User: The target is large ribosomal subunit protein eL33 from the TACK group of archaea, and the binder is a nanobody.

Target sequence: MSSVGHVAYVVSYRRGSNSQNERYVLLEIEGVRSDSEAARFVGRKVLWKSPNGKLSVRGVIVRVHGCRGRVVARFRKPLPGQAVGTQVTIL

Starting nanobody: EVQLLESGGGEVQPGGSLRLSCAASGSTADIYIMSWYRQAPGKQREWVSTIISGSITYYAESVKGRFTISRDNAKNTLYLQMSSLRAEDTAVYYCARYDIDFDSDNFATDYWGQGTLVTVKP

The predicted pose of the binder on its target:
Amino acid sequence: MSSVGHVAYVVSYRRGSNSQNERYVLLEIEGVRSDSEAARFVGRKVLWKSPNGKLSVRGVIVRVHGCRGRVVARFRKPLPGQAVGTQVTIL
Amino acid sequence: EVQLLESGGGEVQPGGSLRLSCAASGSTADIYIMSWYRQAPGKQREWVSTIISGSITYYAESVKGRFTISRDNAKNTLYLQMSSLRAEDTAVYYCARYDIDFDSDNFATDYWGQGTLVTVKP
Repeated sequence: MSSVGHVAYVVSYRRGSNSQNERYVLLEIEGVRSDSEAARFVGRKVLWKSPNGKLSVRGVIVRVHGCRGRVVARFRKPLPGQAVGTQVTIL
Repeated sequence: EVQLLESGGGEVQPGGSLRLSCAASGSTADIYIMSWYRQAPGKQREWVSTIISGSITYYAESVKGRFTISRDNAKNTLYLQMSSLRAEDTAVYYCARYDIDFDSDNFATDYWGQGTLVTVKP
């Protein structure tokens, strides 16, 4: 049985015409399937590392998104455009 | 430094109501998240409810429909209105605050109160 709550995956970026909104990233937390399960992660720090290990970006989970266990994290810097599907560590 | 002070705990009959308060000091944070947790004797601390920016609220399934979290921004005070109380709600209730400041080297800091006891008697 896998551990819940330590790994998430980038699903998408929050899009608007404002580039400042590109720091907000939709995450799917492994093993989390409902808004009630997701809500306890609000406030937790997150870490994204690039596949080559040269770039690290820190962020924080700031709210729940929808009813299927996804969350929005705000990162200190925008993630690269190739980050979708990559892993984020919940610290 | 942020300090959190809970009050409003006590003894109540099943089906009764209590209102918990958590007074907080000021903050310079960009994002302001406050939560209630509880810990019954011999159990792990469990999440109860969270409020973000004074208006967006979340609840654990065990309390949904019975508890209401709210915040008075002018008084910098967090509340938990508890109704239809049950024996399983007996616990020490903790207020928590998460300050997120992306301009700071320590961009996320959490603060905890000392707790207030709620006892639901048979």

What is the site like?

Expert: It spans strands, helices and loops. The target's Val42, Val60, Val62 and Val64 offer hydrophobic surface, amid positive charges from Arg23, Lys45, Arg58, Arg74 and Arg76. Numbering is sequential along each chain, rather than by an antibody scheme. Structures and binding changes alike are computed, not measured, reflecting how a model judges each interface.

User: Call the best design so far the baseline. What does F102D do in the nanobody's CDR3?

Expert: Phe102 rests against the target's Val60 and Arg74. The mutant is expected to be a stronger binder and becomes the baseline. Asp102 forms salt bridges with target Arg23 and Arg74, suggesting that this corner suits a negative charge.

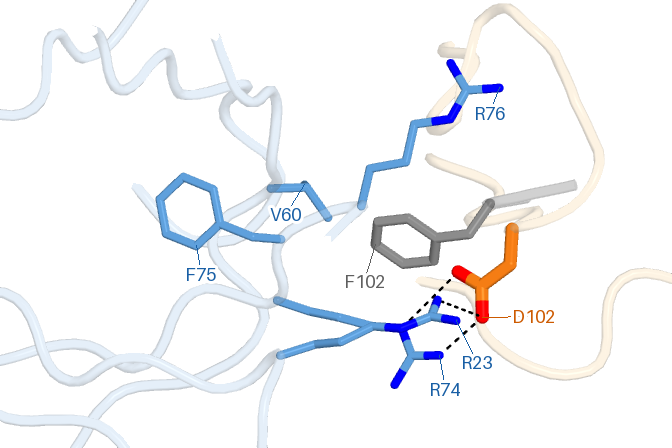
F102D near Arg23 and Arg74, with the old side chain gray, the new one orange and target residues blue. Each close-up shows one of several predicted models, with close polar atoms joined by dashes; the discussion ignores those that don't recur across predictions.

User: And D110W, also in CDR3?

Expert: Asp110 pairs with the target's Lys45. A far weaker binder is expected, with no reliable bound arrangement. Lost charge, added bulk or both may be responsible.

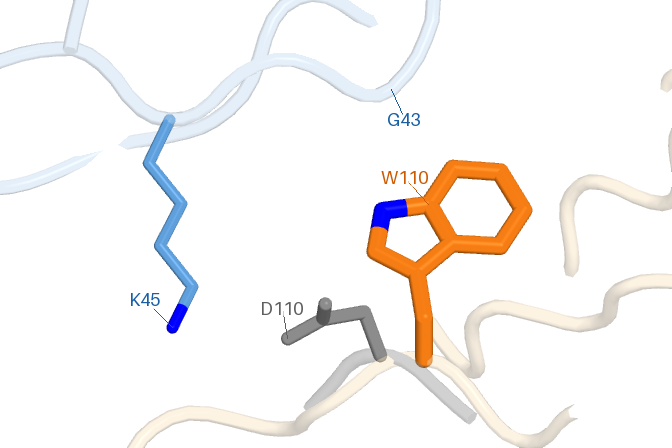
D110W beside target Gly43 and Lys45.

User: What about D102L?

Expert: Asp102 bridges the target's Arg23 and Arg74. With leucine, the design is expected to be a much weaker binder and cannot be placed confidently. Leucine is similar in shape, so the missing charge probably matters.

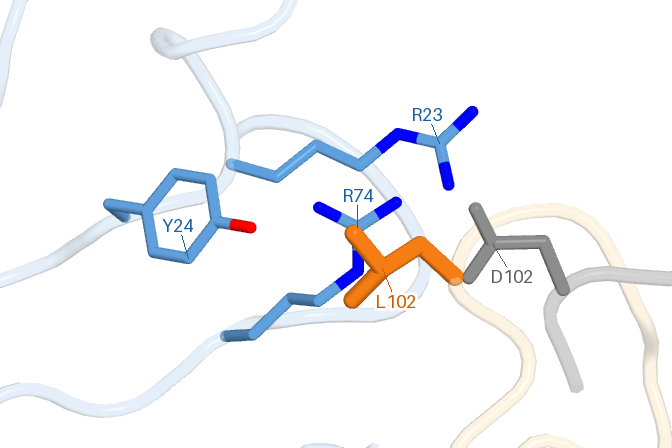
D102L laid onto the earlier pose, near target Arg23 and Arg74.

User: Suppose I52V and I56P in CDR2 come with D102F and F107I in CDR3?

Expert: On the target, Ile52 touches Arg63, Ile56 has no steady partner, Asp102 holds its arginines, and Phe107 covers Gly59, Val60 and Arg74 through Arg76. Predicted binding is about the same, so the baseline stays. Phe102 meets target Arg74 and Phe75, while Ile107 reaches Lys45, Gly59, Val60 and Arg76. This packing may offset the lost salt bridges.

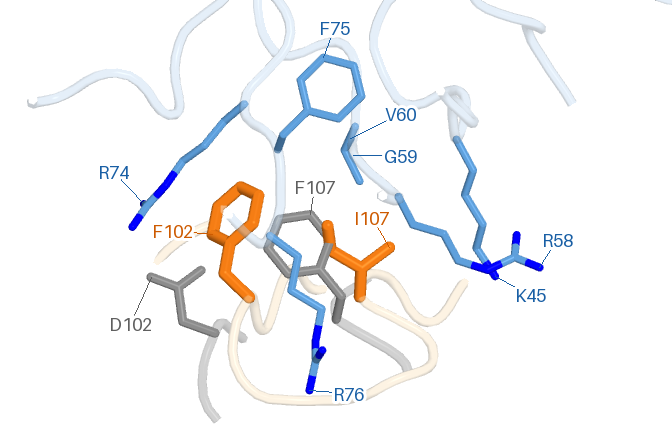
F107I and D102F among target Lys45, Val60, Arg74 and Arg76.

User: How does A108W fare in CDR3?

Expert: Ala108 makes a backbone hydrogen bond with the target's Lys45. This design is expected to be a weaker binder. Trp108 lies against target Lys45 and Val60, but the hydrogen bond disappears and the binder's Phe107 leaves target Arg74, perhaps because the large ring shifts the loop.

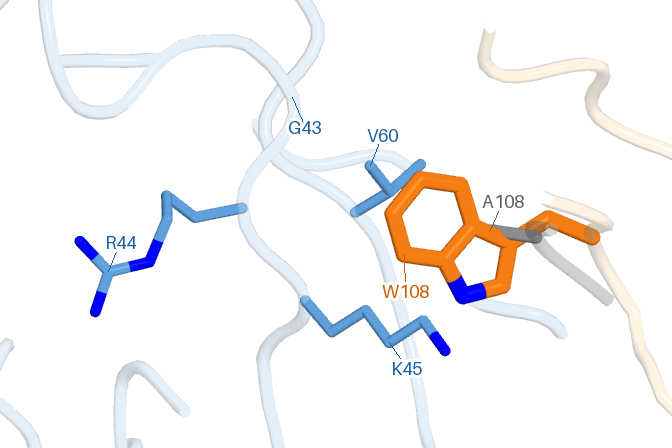
A108W beside target Lys45 and Val60.

User: What of I31E, in CDR1?

Expert: Ile31 leans on the target's Arg74. Glutamate is expected to give a stronger binder and is carried forward. It forms a salt bridge with that arginine, apparently another useful charge match.

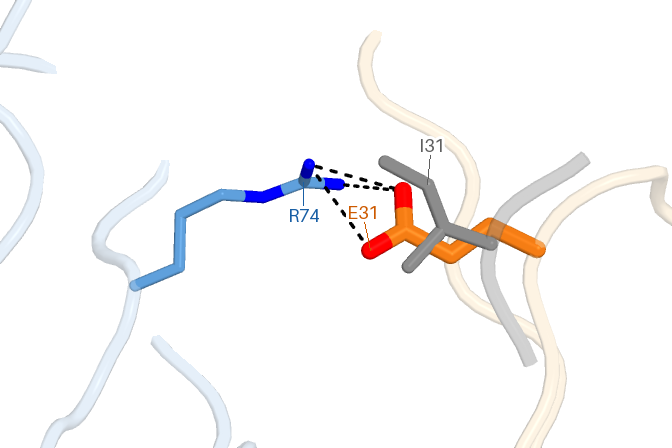
I31E beside target Arg74.

User: What happens with D102Y?

Expert: Asp102 still pairs with target Arg23 and Arg74. The prediction is a weaker binder. Tyr102 lies against Arg74, but a neutral ring cannot replace the salt bridges, which likely explains the drop. The binder's Glu31 loses its bridge too.

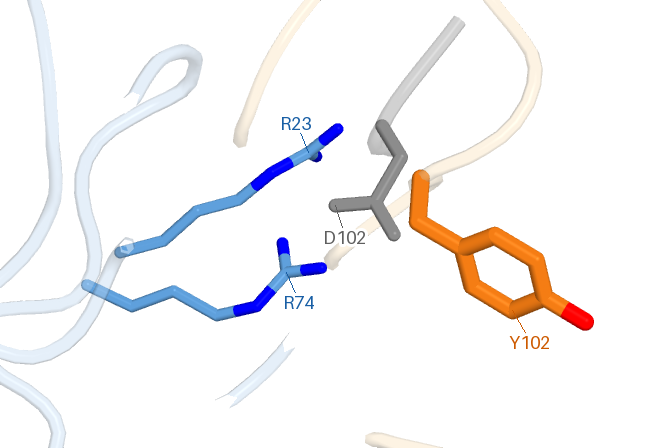
D102Y near target Arg23 and Arg74.

User: And E31L?

Expert: Glu31 has its salt bridge to target Arg74. Leucine is expected to make a weaker binder. It still touches Arg74 and other contacts hold, which points to the lost charge.

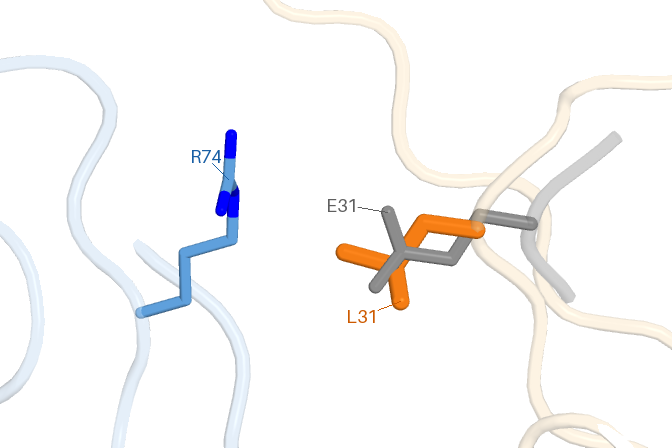
E31L next to target Arg74.

User: How about E31I with Y98F, D102F and D103E in CDR3?

Expert: Glu31 and Asp102 share the target's Arg74, with Asp102 also reaching Arg23; Tyr98 covers target Gly43, and Asp103 grazes target Arg76. The combination is expected to be a far weaker binder. Phe98 stays on Gly43 and Phe102 touches Arg74, while Ile31 and Glu103 lack steady partners. Removing both bridging acids is a plausible cause, though not an isolated one.

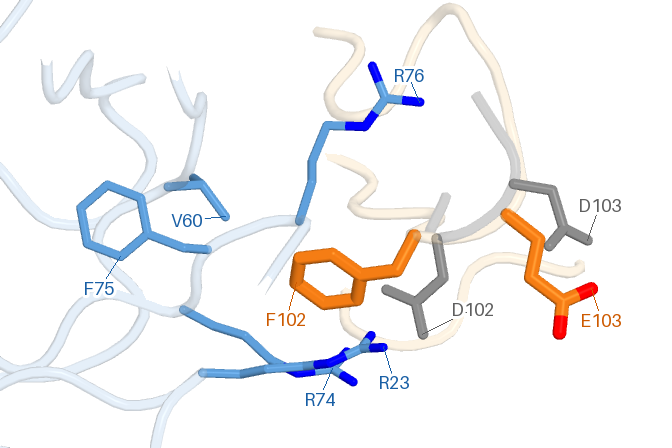
D102F and D103E near target Arg23, Arg74 and Arg76.

User: What does F107T do?

Expert: Phe107 spreads over the target's Gly59, Val60, Arg74, Phe75 and Arg76. A weaker binder is expected. Thr107 keeps only Arg76, and the binder's Glu31 loses its salt bridge. Threonine seems too small and polar to cover this patch.

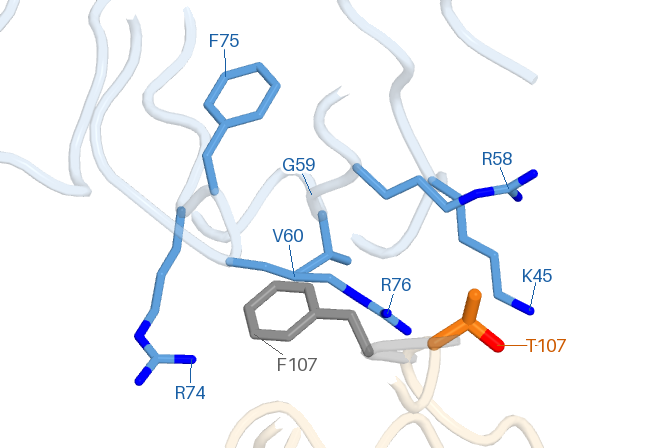
F107T among target Gly59, Val60, Phe75 and Arg76.

User: And E31I together with S53D and S55G in CDR2 and D105A in CDR3?

Expert: Glu31 pairs with target Arg74, and neither serine has a steady contact. Asp105 makes a salt bridge with target Arg76 and a backbone hydrogen bond with target Arg58. This design is expected to be a stronger binder, and all four mutations enter the baseline. Ile31 rests on Arg74, Ala105 makes a backbone hydrogen bond with Arg76, and the binder's Phe107 gains Arg58 but leaves Arg74. Asp53 and Gly55 find no steady partner. With salt bridges lost, the contacts do not explain the gain, and no single mutation can be credited.

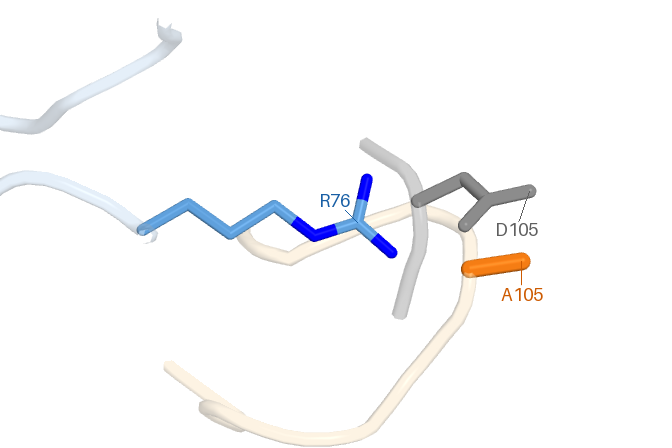
D105A beside target Arg76.

User: What about A108K?

Expert: Ala108 now only brushes the target's Lys45 and Val60. Lysine is expected to yield a much weaker binder. It makes no lasting contact, and the binder's Asp102 loses its salt bridges. Extra length and positive charge near a positive surface may unsettle the loop.

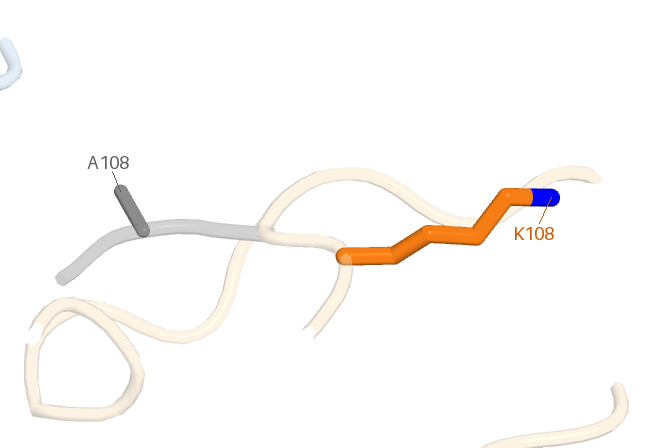
A108K, with the old binder laid onto the new pose and no target residue near enough to draw.

User: How do T50S, I56L and Y58F in CDR2 fare with F107H?

Expert: Thr50 touches target Val42, and Ile56 has no steady partner. Tyr58 contacts target Ala39, Val42 and Val64, hydrogen bonding to Val64's backbone. Phe107 covers target Arg58, Gly59, Phe75 and Arg76. The expectation is a far weaker binder, without a trustworthy placement. Losing the tyrosine hydroxyl or putting a more polar ring at 107 could contribute, but the effects cannot be separated.

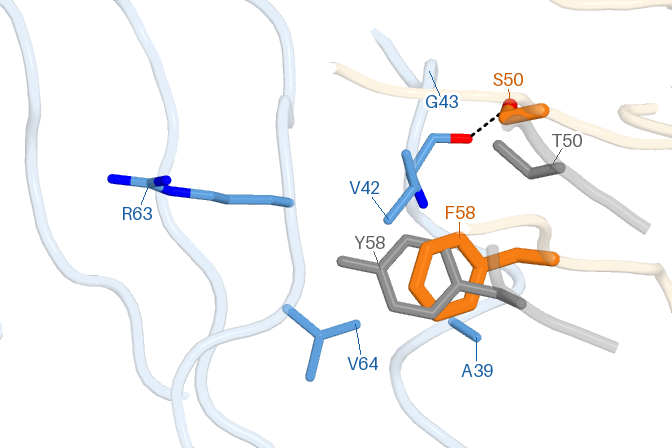
Y58F and T50S near target Ala39, Val42 and Val64.

User: And Y58E alone?

Expert: The binder's Tyr58 supplies both packing and a hydrogen bond around target Val64. This mutant is expected to be a far weaker binder. No dependable complex emerges, plausibly because glutamate removes the ring and brings charge to a hydrophobic patch.

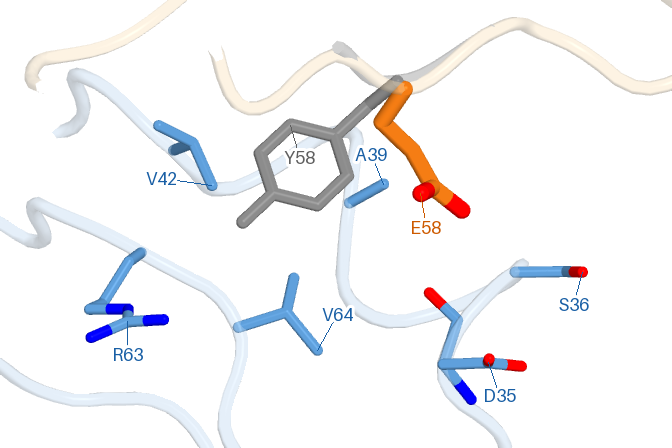
Y58E laid onto the earlier pose, near target Ala39, Val42 and Val64.

User: What if I52T, D53S, D102L and A105D are combined?

Expert: On the target, Ile52 touches Arg63, Asp53 has no steady contact, Asp102 bridges Arg23 and Arg74, and Ala105 has its backbone bond with Arg76. A much weaker binder is predicted, and its position is uncertain. D102L is a suspect, given its earlier effect alone, though the others may contribute.

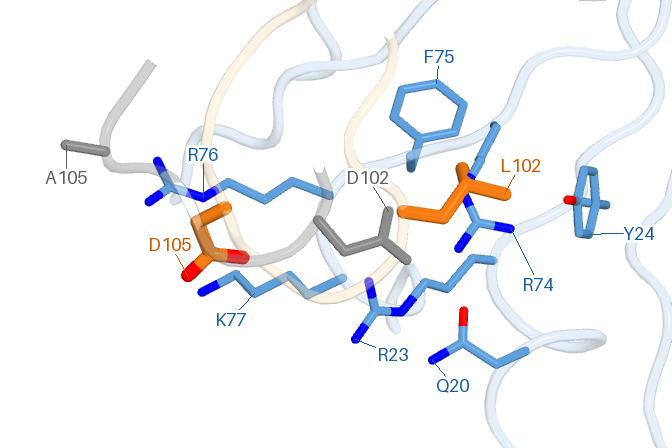
D102L and A105D laid onto the earlier pose, near target Arg23, Arg74 and Arg76.

User: How about T50Y with I100W, S104E and A108Y in CDR3?

Expert: Thr50 and Ile100 sit on the target's Val42 and Val60 respectively. Ser104 has a backbone hydrogen bond with target Arg76, and Ala108 skims target Lys45 and Val60. This design is expected to be a far weaker binder, with no convincing fit. Three new aromatic side chains may overcrowd the interface.

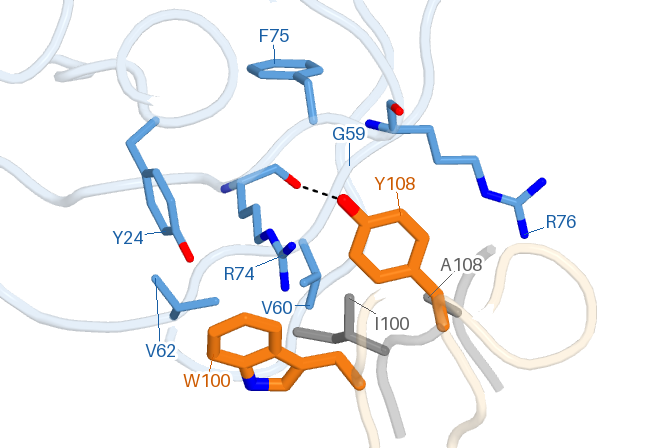
A108Y and I100W near target Val60, Val62 and Arg74.

User: What does D102L do on this baseline?

Expert: Asp102 retains its bridges to target Arg23 and Arg74. Again a weaker binder is expected, though the drop is smaller than before. Leu102 touches Arg74, and the binder's Ala105 loses its bond with target Arg76. Packing alone seems a poor substitute for charge.

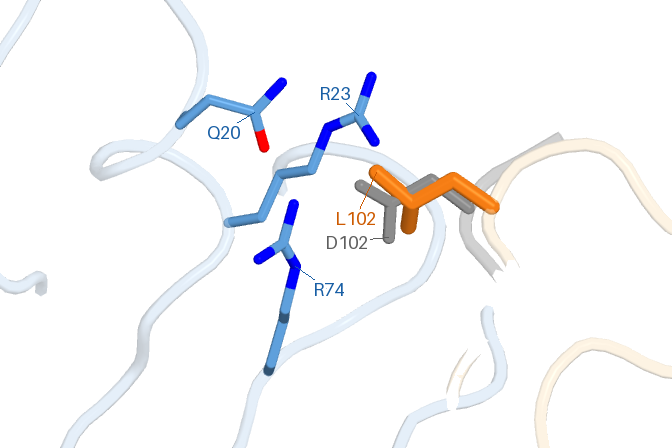
D102L beside target Gln20, Arg23 and Arg74.

User: And Y98F by itself?

Expert: Tyr98 lies over the target's Gly43. The mutant is expected to be a stronger binder and becomes the baseline. Phe98 keeps that contact, and the binder's Asn106 gains a backbone hydrogen bond with target Arg58. The ring appears sufficient, and dropping the hydroxyl may help the loop settle. A helpful mutation can thus hide in an unfavorable combination.

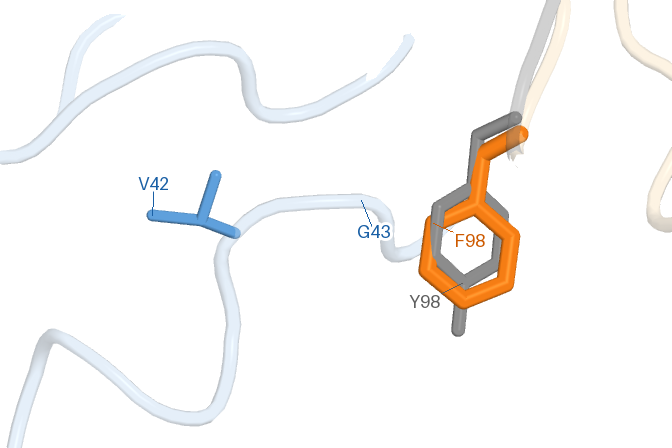
Y98F beside target Val42 and Gly43.

User: What about I100F?

Expert: Ile100 rests on the target's Val60. Phenylalanine is expected to give a weaker binder. It also reaches target Val62, but the binder's Asp102, Asn106 and Ala108 lose backbone hydrogen bonds with the target. The larger ring probably displaces CDR3.

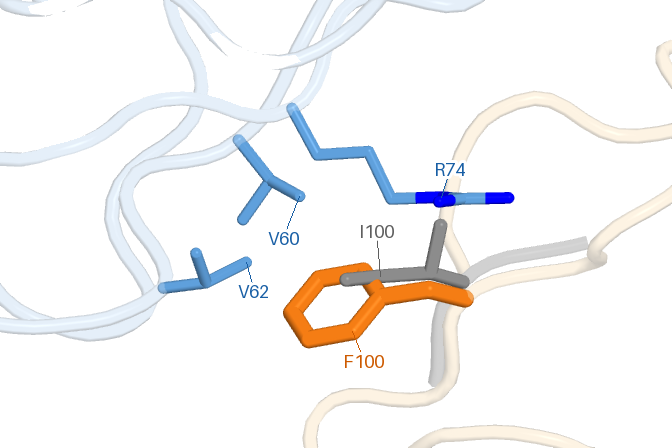
I100F near target Val60, Val62 and Arg74.

User: Which design is best overall?

Expert: The one carrying S53D, S55G, Y98F, F102D and D105A, with position 31 back to isoleucine. It is expected to be a far stronger binder than the start, and its interface is predicted with confidence.

Final nanobody: EVQLLESGGGEVQPGGSLRLSCAASGSTADIYIMSWYRQAPGKQREWVSTIIDGGITYYAESVKGRFTISRDNAKNTLYLQMSSLRAEDTAVYYCARFDIDDDSANFATDYWGQGTLVTVKP

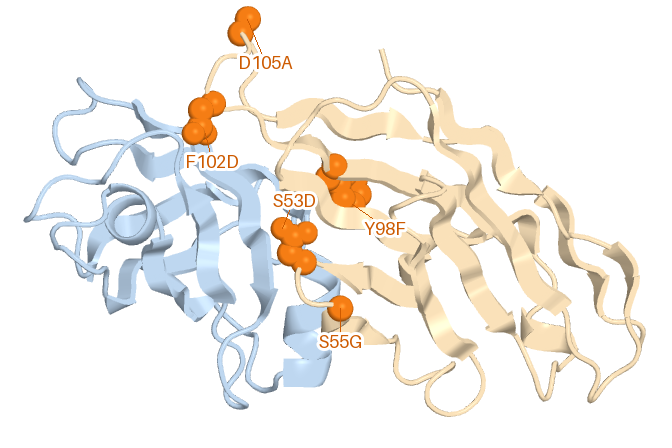
The final complex, with the target pale blue, the binder pale orange and side chains that differ from the start as orange spheres.

User: What does this target want from a binder?

Expert: The predictions favor aspartate at binder position 102, facing target Arg23 and Arg74. Glutamate at 31 also helps as a single mutation, although the best design does without it.

Elsewhere they favor fitted hydrophobic contacts: Tyr58 on the target's Ala39, Val42 and Val64, Phe98 over its Gly43, Ile100 on its Val60, and a sizeable nonpolar residue such as Phe107 across its Gly59, Val60 and Phe75. Position 108 does best as a small alanine, and CDR3's backbone hydrogen bonds with target Lys45, Arg58 and Arg76 appear worth preserving.

They disfavor neutralizing the binder's Asp102, trading Tyr58 for glutamate or Asp110 for tryptophan, shrinking Phe107 to threonine, adding bulk at 100 or 108, and placing a positive charge at 108.